The target is [ribosomal protein bS18]-alanine N-acetyltransferase from Loigolactobacillus: MVFYFPTKTDLVAHAAKLSKACFQLCEASYQFGSPWSQTSFQENMQTDYQFYGFLKLNGRLVGFVSYTKLFAELEITNLAIHRDFQRQGLAWALWQRLLARQTEACRFLLEVRGTNLAAQQLYQKLGFQLLTQRKAYYANPTEDALVMEKYWQGR

The starting design is an 80-residue minibinder: RFIARIDSLDEIAAALYRLFQGQGDPVNAEKAREVRSMSPEEKRVRLKVLLQDQLRHDRENGNPDYPIVKDIYEQFKRIP

The predicted pose of the binder on its target:
Amino acid sequence: MVFYFPTKTDLVAHAAKLSKACFQLCEASYQFGSPWSQTSFQENMQTDYQFYGFLKLNGRLVGFVSYTKLFAELEITNLAIHRDFQRQGLAWALWQRLLARQTEACRFLLEVRGTNLAAQQLYQKLGFQLLTQRKAYYANPTEDALVMEKYWQGR
Amino acid sequence: RFIARIDSLDEIAAALYRLFQGQGDPVNAEKAREVRSMSPEEKRVRLKVLLQDQLRHDRENGNPDYPIVKDIYEQFKRIP
Repeated sequence: MVFYFPTKTDLVAHAAKLSKACFQLCEASYQFGSPWSQTSFQENMQTDYQFYGFLKLNGRLVGFVSYTKLFAELEITNLAIHRDFQRQGLAWALWQRLLARQTEACRFLLEVRGTNLAAQQLYQKLGFQLLTQRKAYYANPTEDALVMEKYWQGR
Repeated sequence: RFIARIDSLDEIAAALYRLFQGQGDPVNAEKAREVRSMSPEEKRVRLKVLLQDQLRHDRENGNPDYPIVKDIYEQFKRIP
């Protein structure tokens, strides 16, 4: 398996192709479809302080993580594995690679639907803890978000 | 224009704080509050990211406050 964390310059240069791949993966893998449009993925890839890590298996894109990094705080905006490759430790492997890239102490934050028990259990295994909730944060359907956090000492 | 004229980054932060408090969003409310102690350059970066993320989220989820956030962002862009 191959991990690819592009530079911002490379991410911007390939944003049209990568945004399509991210959108298609999310459409195939989330219960309620992709949380973002393909246009939103592309705009996000072209926005400062937004970063992506990709996981390829046998040349196929099978997962990605997207995050905002400002100083010592990372907000995970997406962590997705293609549904045909789930439950094989690939989310864990991608997460470990993101952690290994953080050499300084930092704080991670994320949101998850209150009904997404599988993702909540994964994040708890990754060391995230419930912090708070955001009311009616999601749509289609309307649902609260659970906000989870993790502190990292740095590698 | 959905809100009064804003002429400073601190007023952008104050408008966002009130909005996020009203939405029951303590994480974003705290982000808006804490920028007051930062340098002007860091304040601008953090407010820009906060606004861009909120606009994307509100557009994707059909949030009725989207026009208010958009007005704040347009005013943010005019602050020298």

The site spans strands, loops and a helix of the target. Binder helix 3 runs from a hydrophobic patch (target Y49, L70 and F71) to an aromatic and polar region (target W36, S37, S40, E43 and Y137 to A139). Helix 2 and the loop before it face target E75, T132 and R134.

All structures and effects on binding described here are computed, not measured in a laboratory. Each trial mutates the parent, meaning the best design so far, and is compared with it. Residues belong to the binder unless marked as the target's.

## Trial 1: positions 53 and 60

D53→P + E60→Q is predicted to weaken binding. E60 rests against target W36 and hydrogen-bonds to target S37 and S40, whereas Q60 holds no lasting contact. Proline removes a charge near target E75 but probably strains helix 3. Either mutation could be responsible, and the starting design remains the parent.

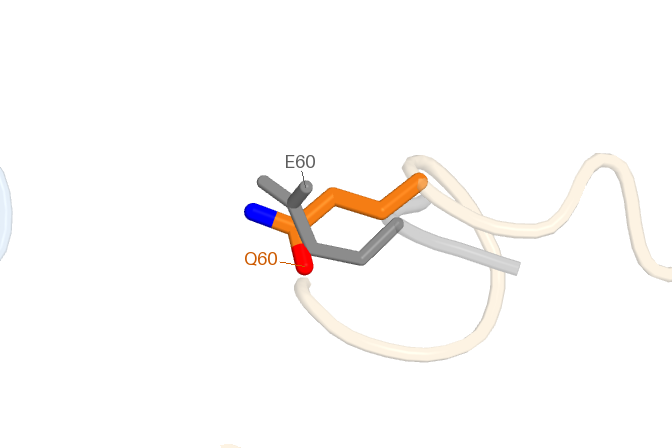
E60→Q, with the old binder laid onto the new pose, the old side chain gray and the new one orange; target residues, blue in other close-ups, are too distant to draw. The close-ups each come from a single predicted structure, whose polar contacts are dashed; only those that persist from model to model count as bonds in the text.

## Trial 2: positions 54 and 61

For Q54→E + N61→Q, the model expects binding to rise. Q61 keeps the hydrogen bond to the backbone of target A139, and position 54 has no regular partner before or after. Elsewhere, G24 gains a backbone hydrogen bond with target K135, V45 reaches target L70, and R46 pairs with target E73, suggesting a better overall seating. This variant becomes the parent.

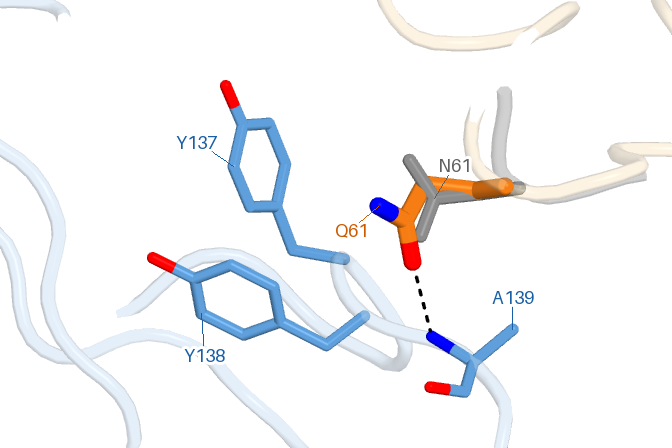
N61→Q beside target Y137, Y138 and A139.

## Trial 3: positions 42 and 46

The E42→R + R46→H variant is predicted to bind more weakly than the parent and is set aside. Both positions keep their packing, but the shorter, largely neutral histidine loses the salt bridge to target E73. The charge reversal at 42 may also contribute.

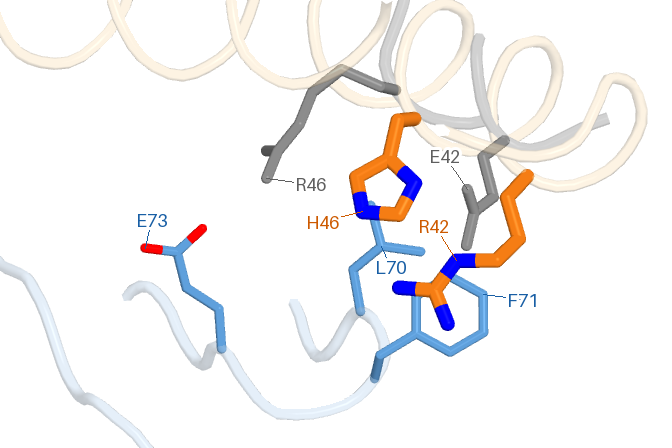
E42→R + R46→H with target L70, F71 and E73.

## Trial 4: positions 42 and 45

With E42→L + V45→I, the modelled interface is far worse than the parent's. L42 still lies against target F71, and I45 against target Y49 and L70. Only the contact between R46 and target F71 disappears, which hardly explains so large a drop. Neither mutation is kept.

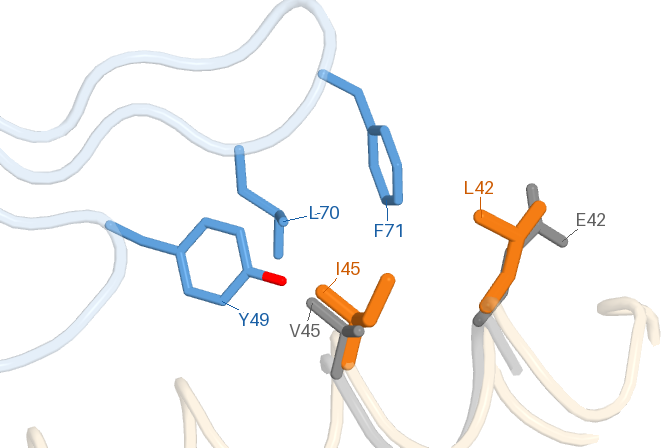
E42→L + V45→I with target Y49, L70 and F71.

## Trial 5: positions 24, 49 and 56

Variant G24→Q + V49→W + R56→I has much lower predicted affinity, so the parent stays. Q24 loses the backbone hydrogen bond to target K135. W49 leaves target Y49 for target T68 and E75, while I56 adds contact with target E43 and N44. Bulk at 24 or 49 may disturb the fit, but no mutation is isolated.

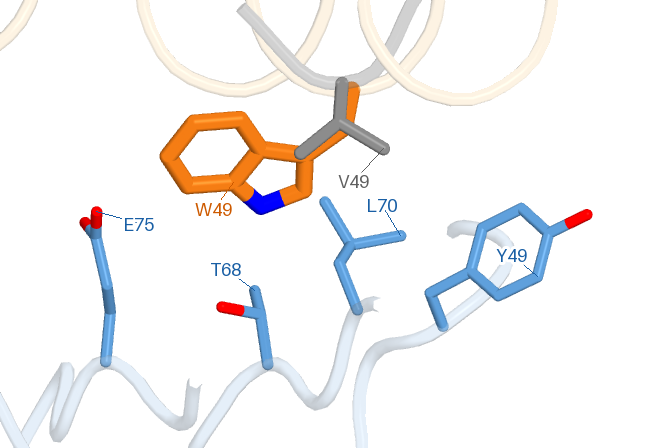
V49→W among target Y49, T68, L70 and E75.

## Trial 6: positions 42 and 59

Upon E42→Y + R59→E, the complex is expected to form far less readily. Y42 maintains contact with target F71, but E59 gives up arginine's hydrogen bond to target S40 and salt bridge to target E43. An acid plausibly suits that acidic neighborhood poorly, though tyrosine may share the blame. Both are discarded.

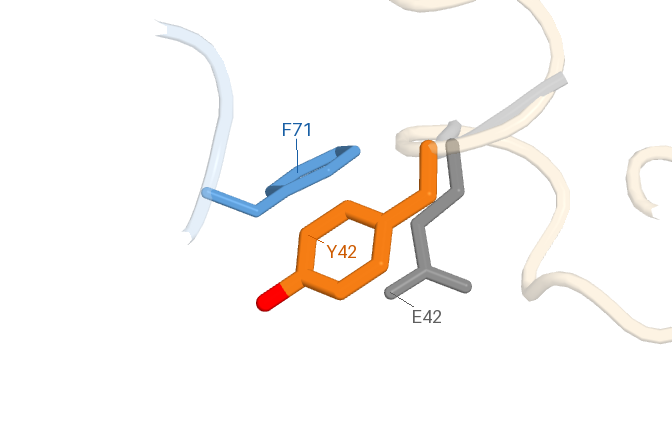
E42→Y beside target F71.

## Trial 7: positions 45 and 56

V45→L + R56→E is predicted to weaken binding sharply and is not retained. L45 trades target L70 for target F71. E56 hydrogen-bonds to target N44 but leaves target W36, on which arginine rests. Uncovering that aromatic ring, or placing an acid near target E43, could be costly.

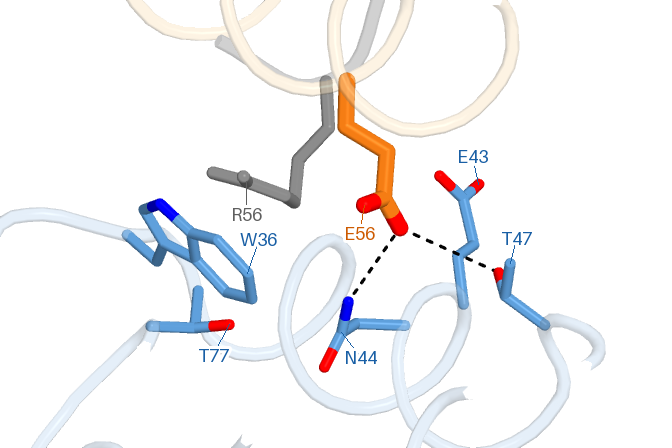
R56→E with target W36, E43, N44, T47 and T77.

## Trial 8: positions 28 and 42

For N28→E + E42→L, the model expects binding to fall steeply. In the parent, which stands, N28 hydrogen-bonds to target R134 and E42 touches target F71. The variant cannot be placed reliably, so its contacts offer no explanation, although L42 also accompanies the large loss in trial 4.

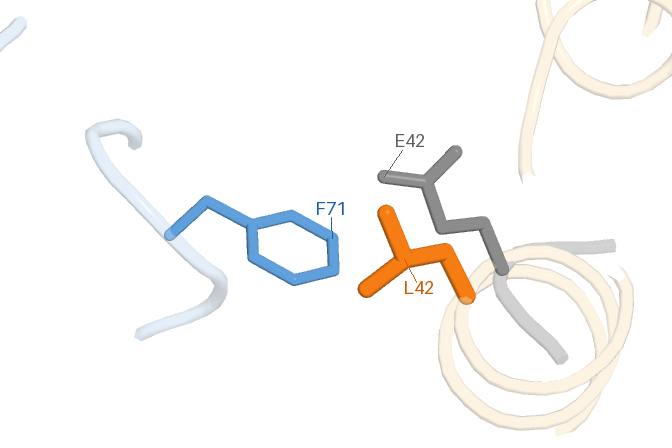
E42→L with target F71.

## Trial 9: positions 28 and 31

The N28→W + K31→H variant and the parent are predicted to bind about equally. W28 only grazes target R134, and H31 loses lysine's salt bridges to target E73 and E75. Those contacts may be dispensable, or a new salt bridge from E54 to target R134 may compensate. The parent is unchanged.

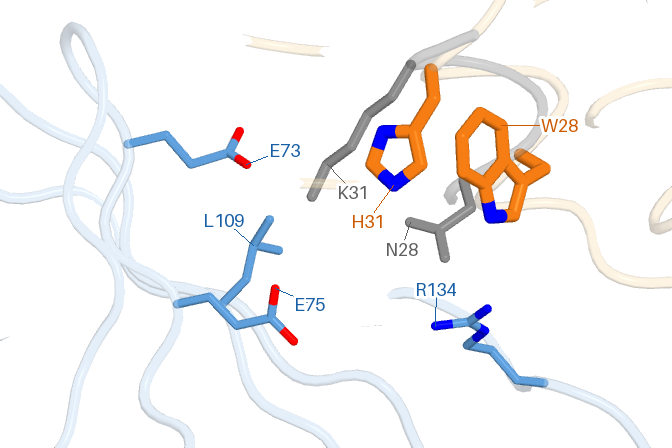
N28→W + K31→H with target E73, E75, L109 and R134.

## Trial 10: positions 24 and 59

With G24→A + R59→M, the computed interface is far worse, and the pair is dropped. No dependable pose emerges. Methionine cannot reproduce arginine's salt bridge to target E43, and alanine may restrict the loop facing target K135, but both explanations are inferences from the parent.

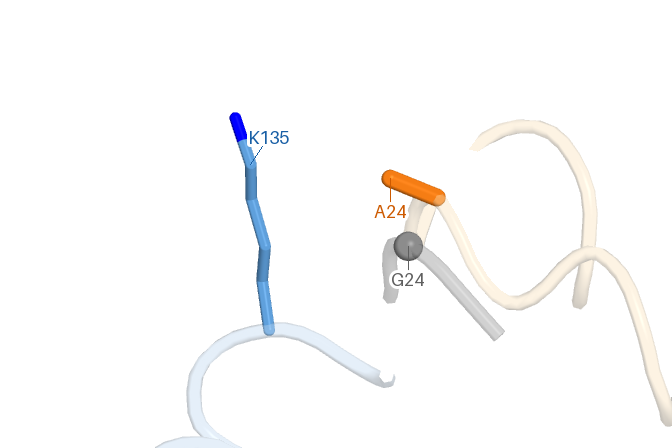
G24→A with target K135.

## Trial 11: positions 25 and 52

Variant D25→Y + Q52→L has much lower predicted affinity and is discarded. Y25 hydrogen-bonds to target E111 but forfeits the salt bridge to target R134, and neighboring G24 loses its bond to target K135. Position 52 only brushes target T47 either way, making the loop mutation the likelier cause.

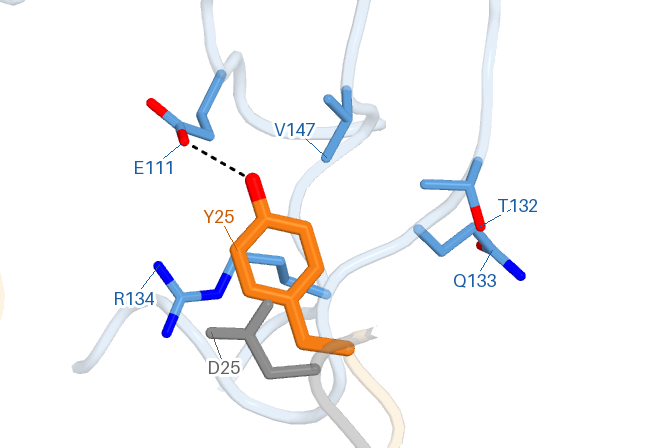
D25→Y among target E111, T132, Q133, R134 and V147.

## Trial 12: positions 46 and 49

Upon R46→M + V49→F, the complex is expected to form less readily. M46 preserves packing against target L70 and F71 but cannot pair with target E73. F49, like tryptophan earlier, exchanges target Y49 for target T68, suggesting that large rings fit this position poorly. The parent stays.

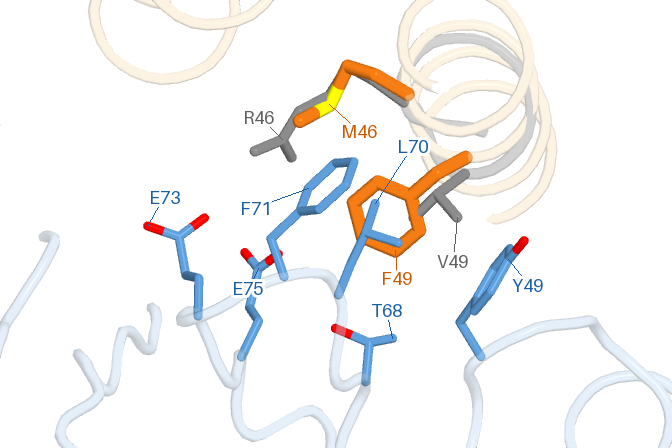
R46→M + V49→F with target Y49, T68, L70, F71, E73 and E75.

## Trial 13: positions 21 and 42

Q21→V + E42→D is predicted to strengthen binding, and both mutations are carried forward. D42 meets target F71 as glutamate does, and position 21, in helix 1, makes no persistent target contact in either form. The contacts do not explain the gain or show which mutation supplies it.

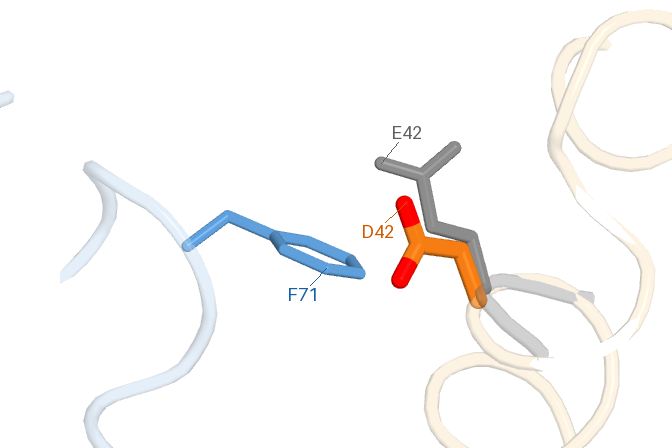
E42→D beside target F71.

## Trial 14: positions 31 and 42

For K31→W + D42→V, the model expects binding to fall greatly, so neither is kept. W31 loses the salt bridges to target E73 and E75, while V42 still touches target F71. Since trial 9 tolerates losing those bridges, tryptophan's bulk or the missing acid at 42 is the more plausible cause.

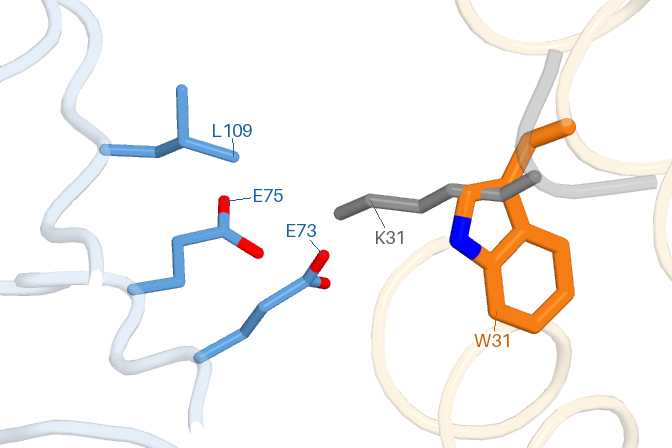
K31→W with target E73, E75 and L109.

## Trial 15: positions 48, 52 and 56

The K48→Y + Q52→T + R56→I variant is predicted to bind more tightly and becomes the parent. Y48 replaces a salt bridge to target D48 with a hydrogen bond to its backbone, and lies across target T47, D48 and Y49. T52 settles against target T47, and I56 spans target W36 and N44. Broader packing probably helps, but credit belongs to the set, since I56 also appears in the much weaker variant of trial 5.

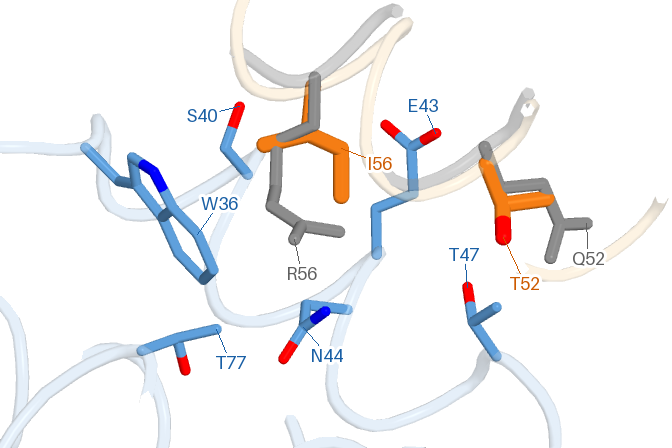
Q52→T + R56→I with target W36, S40, E43, N44, T47 and T77.

## Trial 16: positions 26 and 53

With P26→T + D53→N, the modelled interface is about equal to that of the parent, which is retained. N53 keeps aspartate's hydrogen bonds to target Q50 and T68 without a like charge near target E75. Any benefit may be offset as T26 draws away from target T132 and G24 loses its bond to target K135.

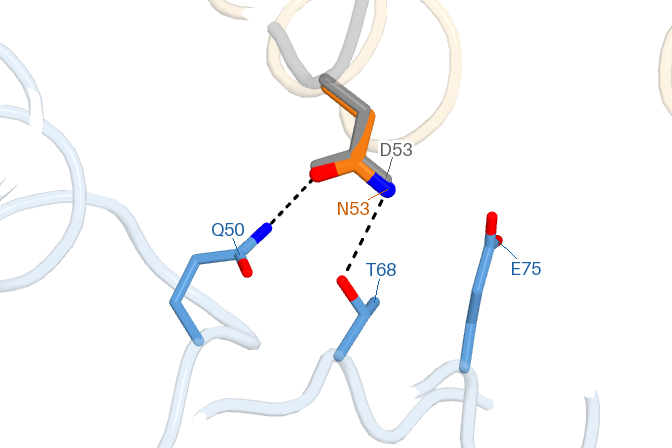
D53→N with target Q50, T68 and E75.

## Trial 17: positions 45 and 73

Variant V45→A + Y73→T has similar predicted affinity and is not adopted. Alanine still reaches target Y49 and L70, so a small side chain appears sufficient there. Binder position 73, in helix 4, has no stable target contact as either residue.

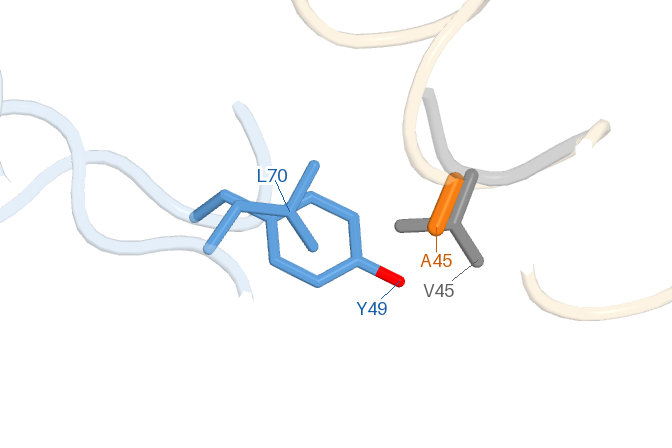
V45→A beside target Y49 and L70.

## Trial 18: positions 52 and 54

Upon T52→N + E54→T, the complex is expected to form about as readily. N52 maintains contact with target T47. T54 loses the salt bridge that E54 makes to target R134 in this parent, but V27 and N28 engage that arginine instead, perhaps compensating. The parent stands.

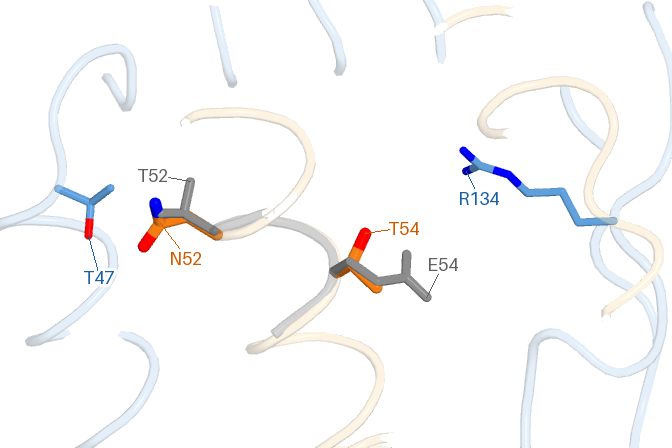
T52→N + E54→T with target T47 and R134.

## Trial 19: positions 26, 53 and 63

P26→T + D53→N + N63→S is predicted to leave binding essentially unchanged and is not kept. As in trial 16, N53 holds target Q50 and T68 while contact with target T132 and K135 loosens. Loop position 63 has no consistent partner before or after, and serine adds no evident effect.

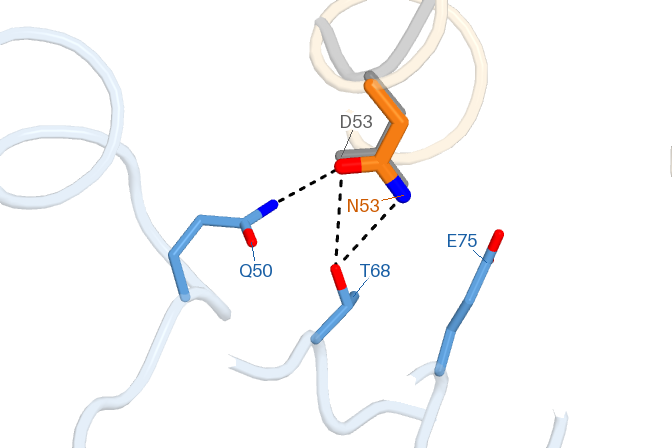
D53→N beside target Q50, T68 and E75.

## The resulting design

The best design comes from trial 15 and is predicted to bind far better than the start, with a confidently modelled interface. It carries Q21→V + E42→D + K48→Y + Q52→T + Q54→E + R56→I + N61→Q.

Its sequence is: RFIARIDSLDEIAAALYRLFVGQGDPVNAEKAREVRSMSPEDKRVRLYVLLTDELIHDREQGNPDYPIVKDIYEQFKRIP

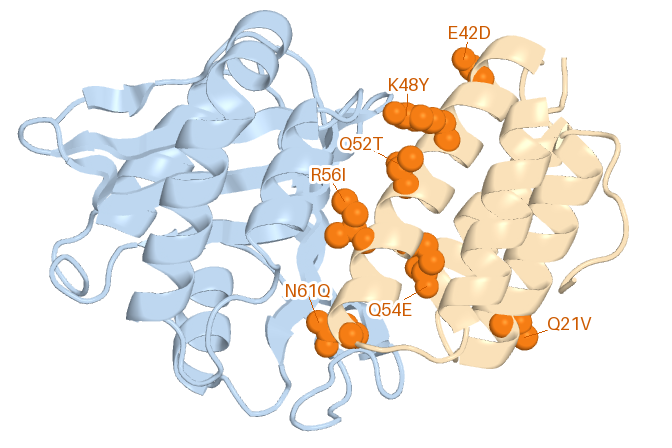
The whole final complex, with the target pale blue, the binder pale orange and side chains that differ from the start as orange spheres.

## What the target wants

Because mutations come in groups, preferences at single positions remain inferences. The predictions favor an interface carried by helix 3, with compact nonpolar residues against target Y49 and L70: valine or alanine at 45, and valine at 49. Beside them, Y48, T52 and I56 together cover target W36, N44 and T47 to Y49. An acid at 42 and arginine at 46 are favored near target F71.

Polar contacts surround this packing. The predictions favor R59 facing target S40 and E43, E60 bonding to target S37 and S40, H57 and Q61 bonding to the backbone of target Y137 and A139, and a G24–D25 loop that presents an acid to target R134. Position 53 accepts aspartate or asparagine, and the salt bridges of K31 and E54 appear replaceable.

The changes to avoid, each seen only in designs predicted to be weaker, are enlarging 45 or 49, removing the acid at 25, 42 or 60, replacing G24, R46 or R59, and placing tryptophan at 31, proline at 53 or an acid at 56.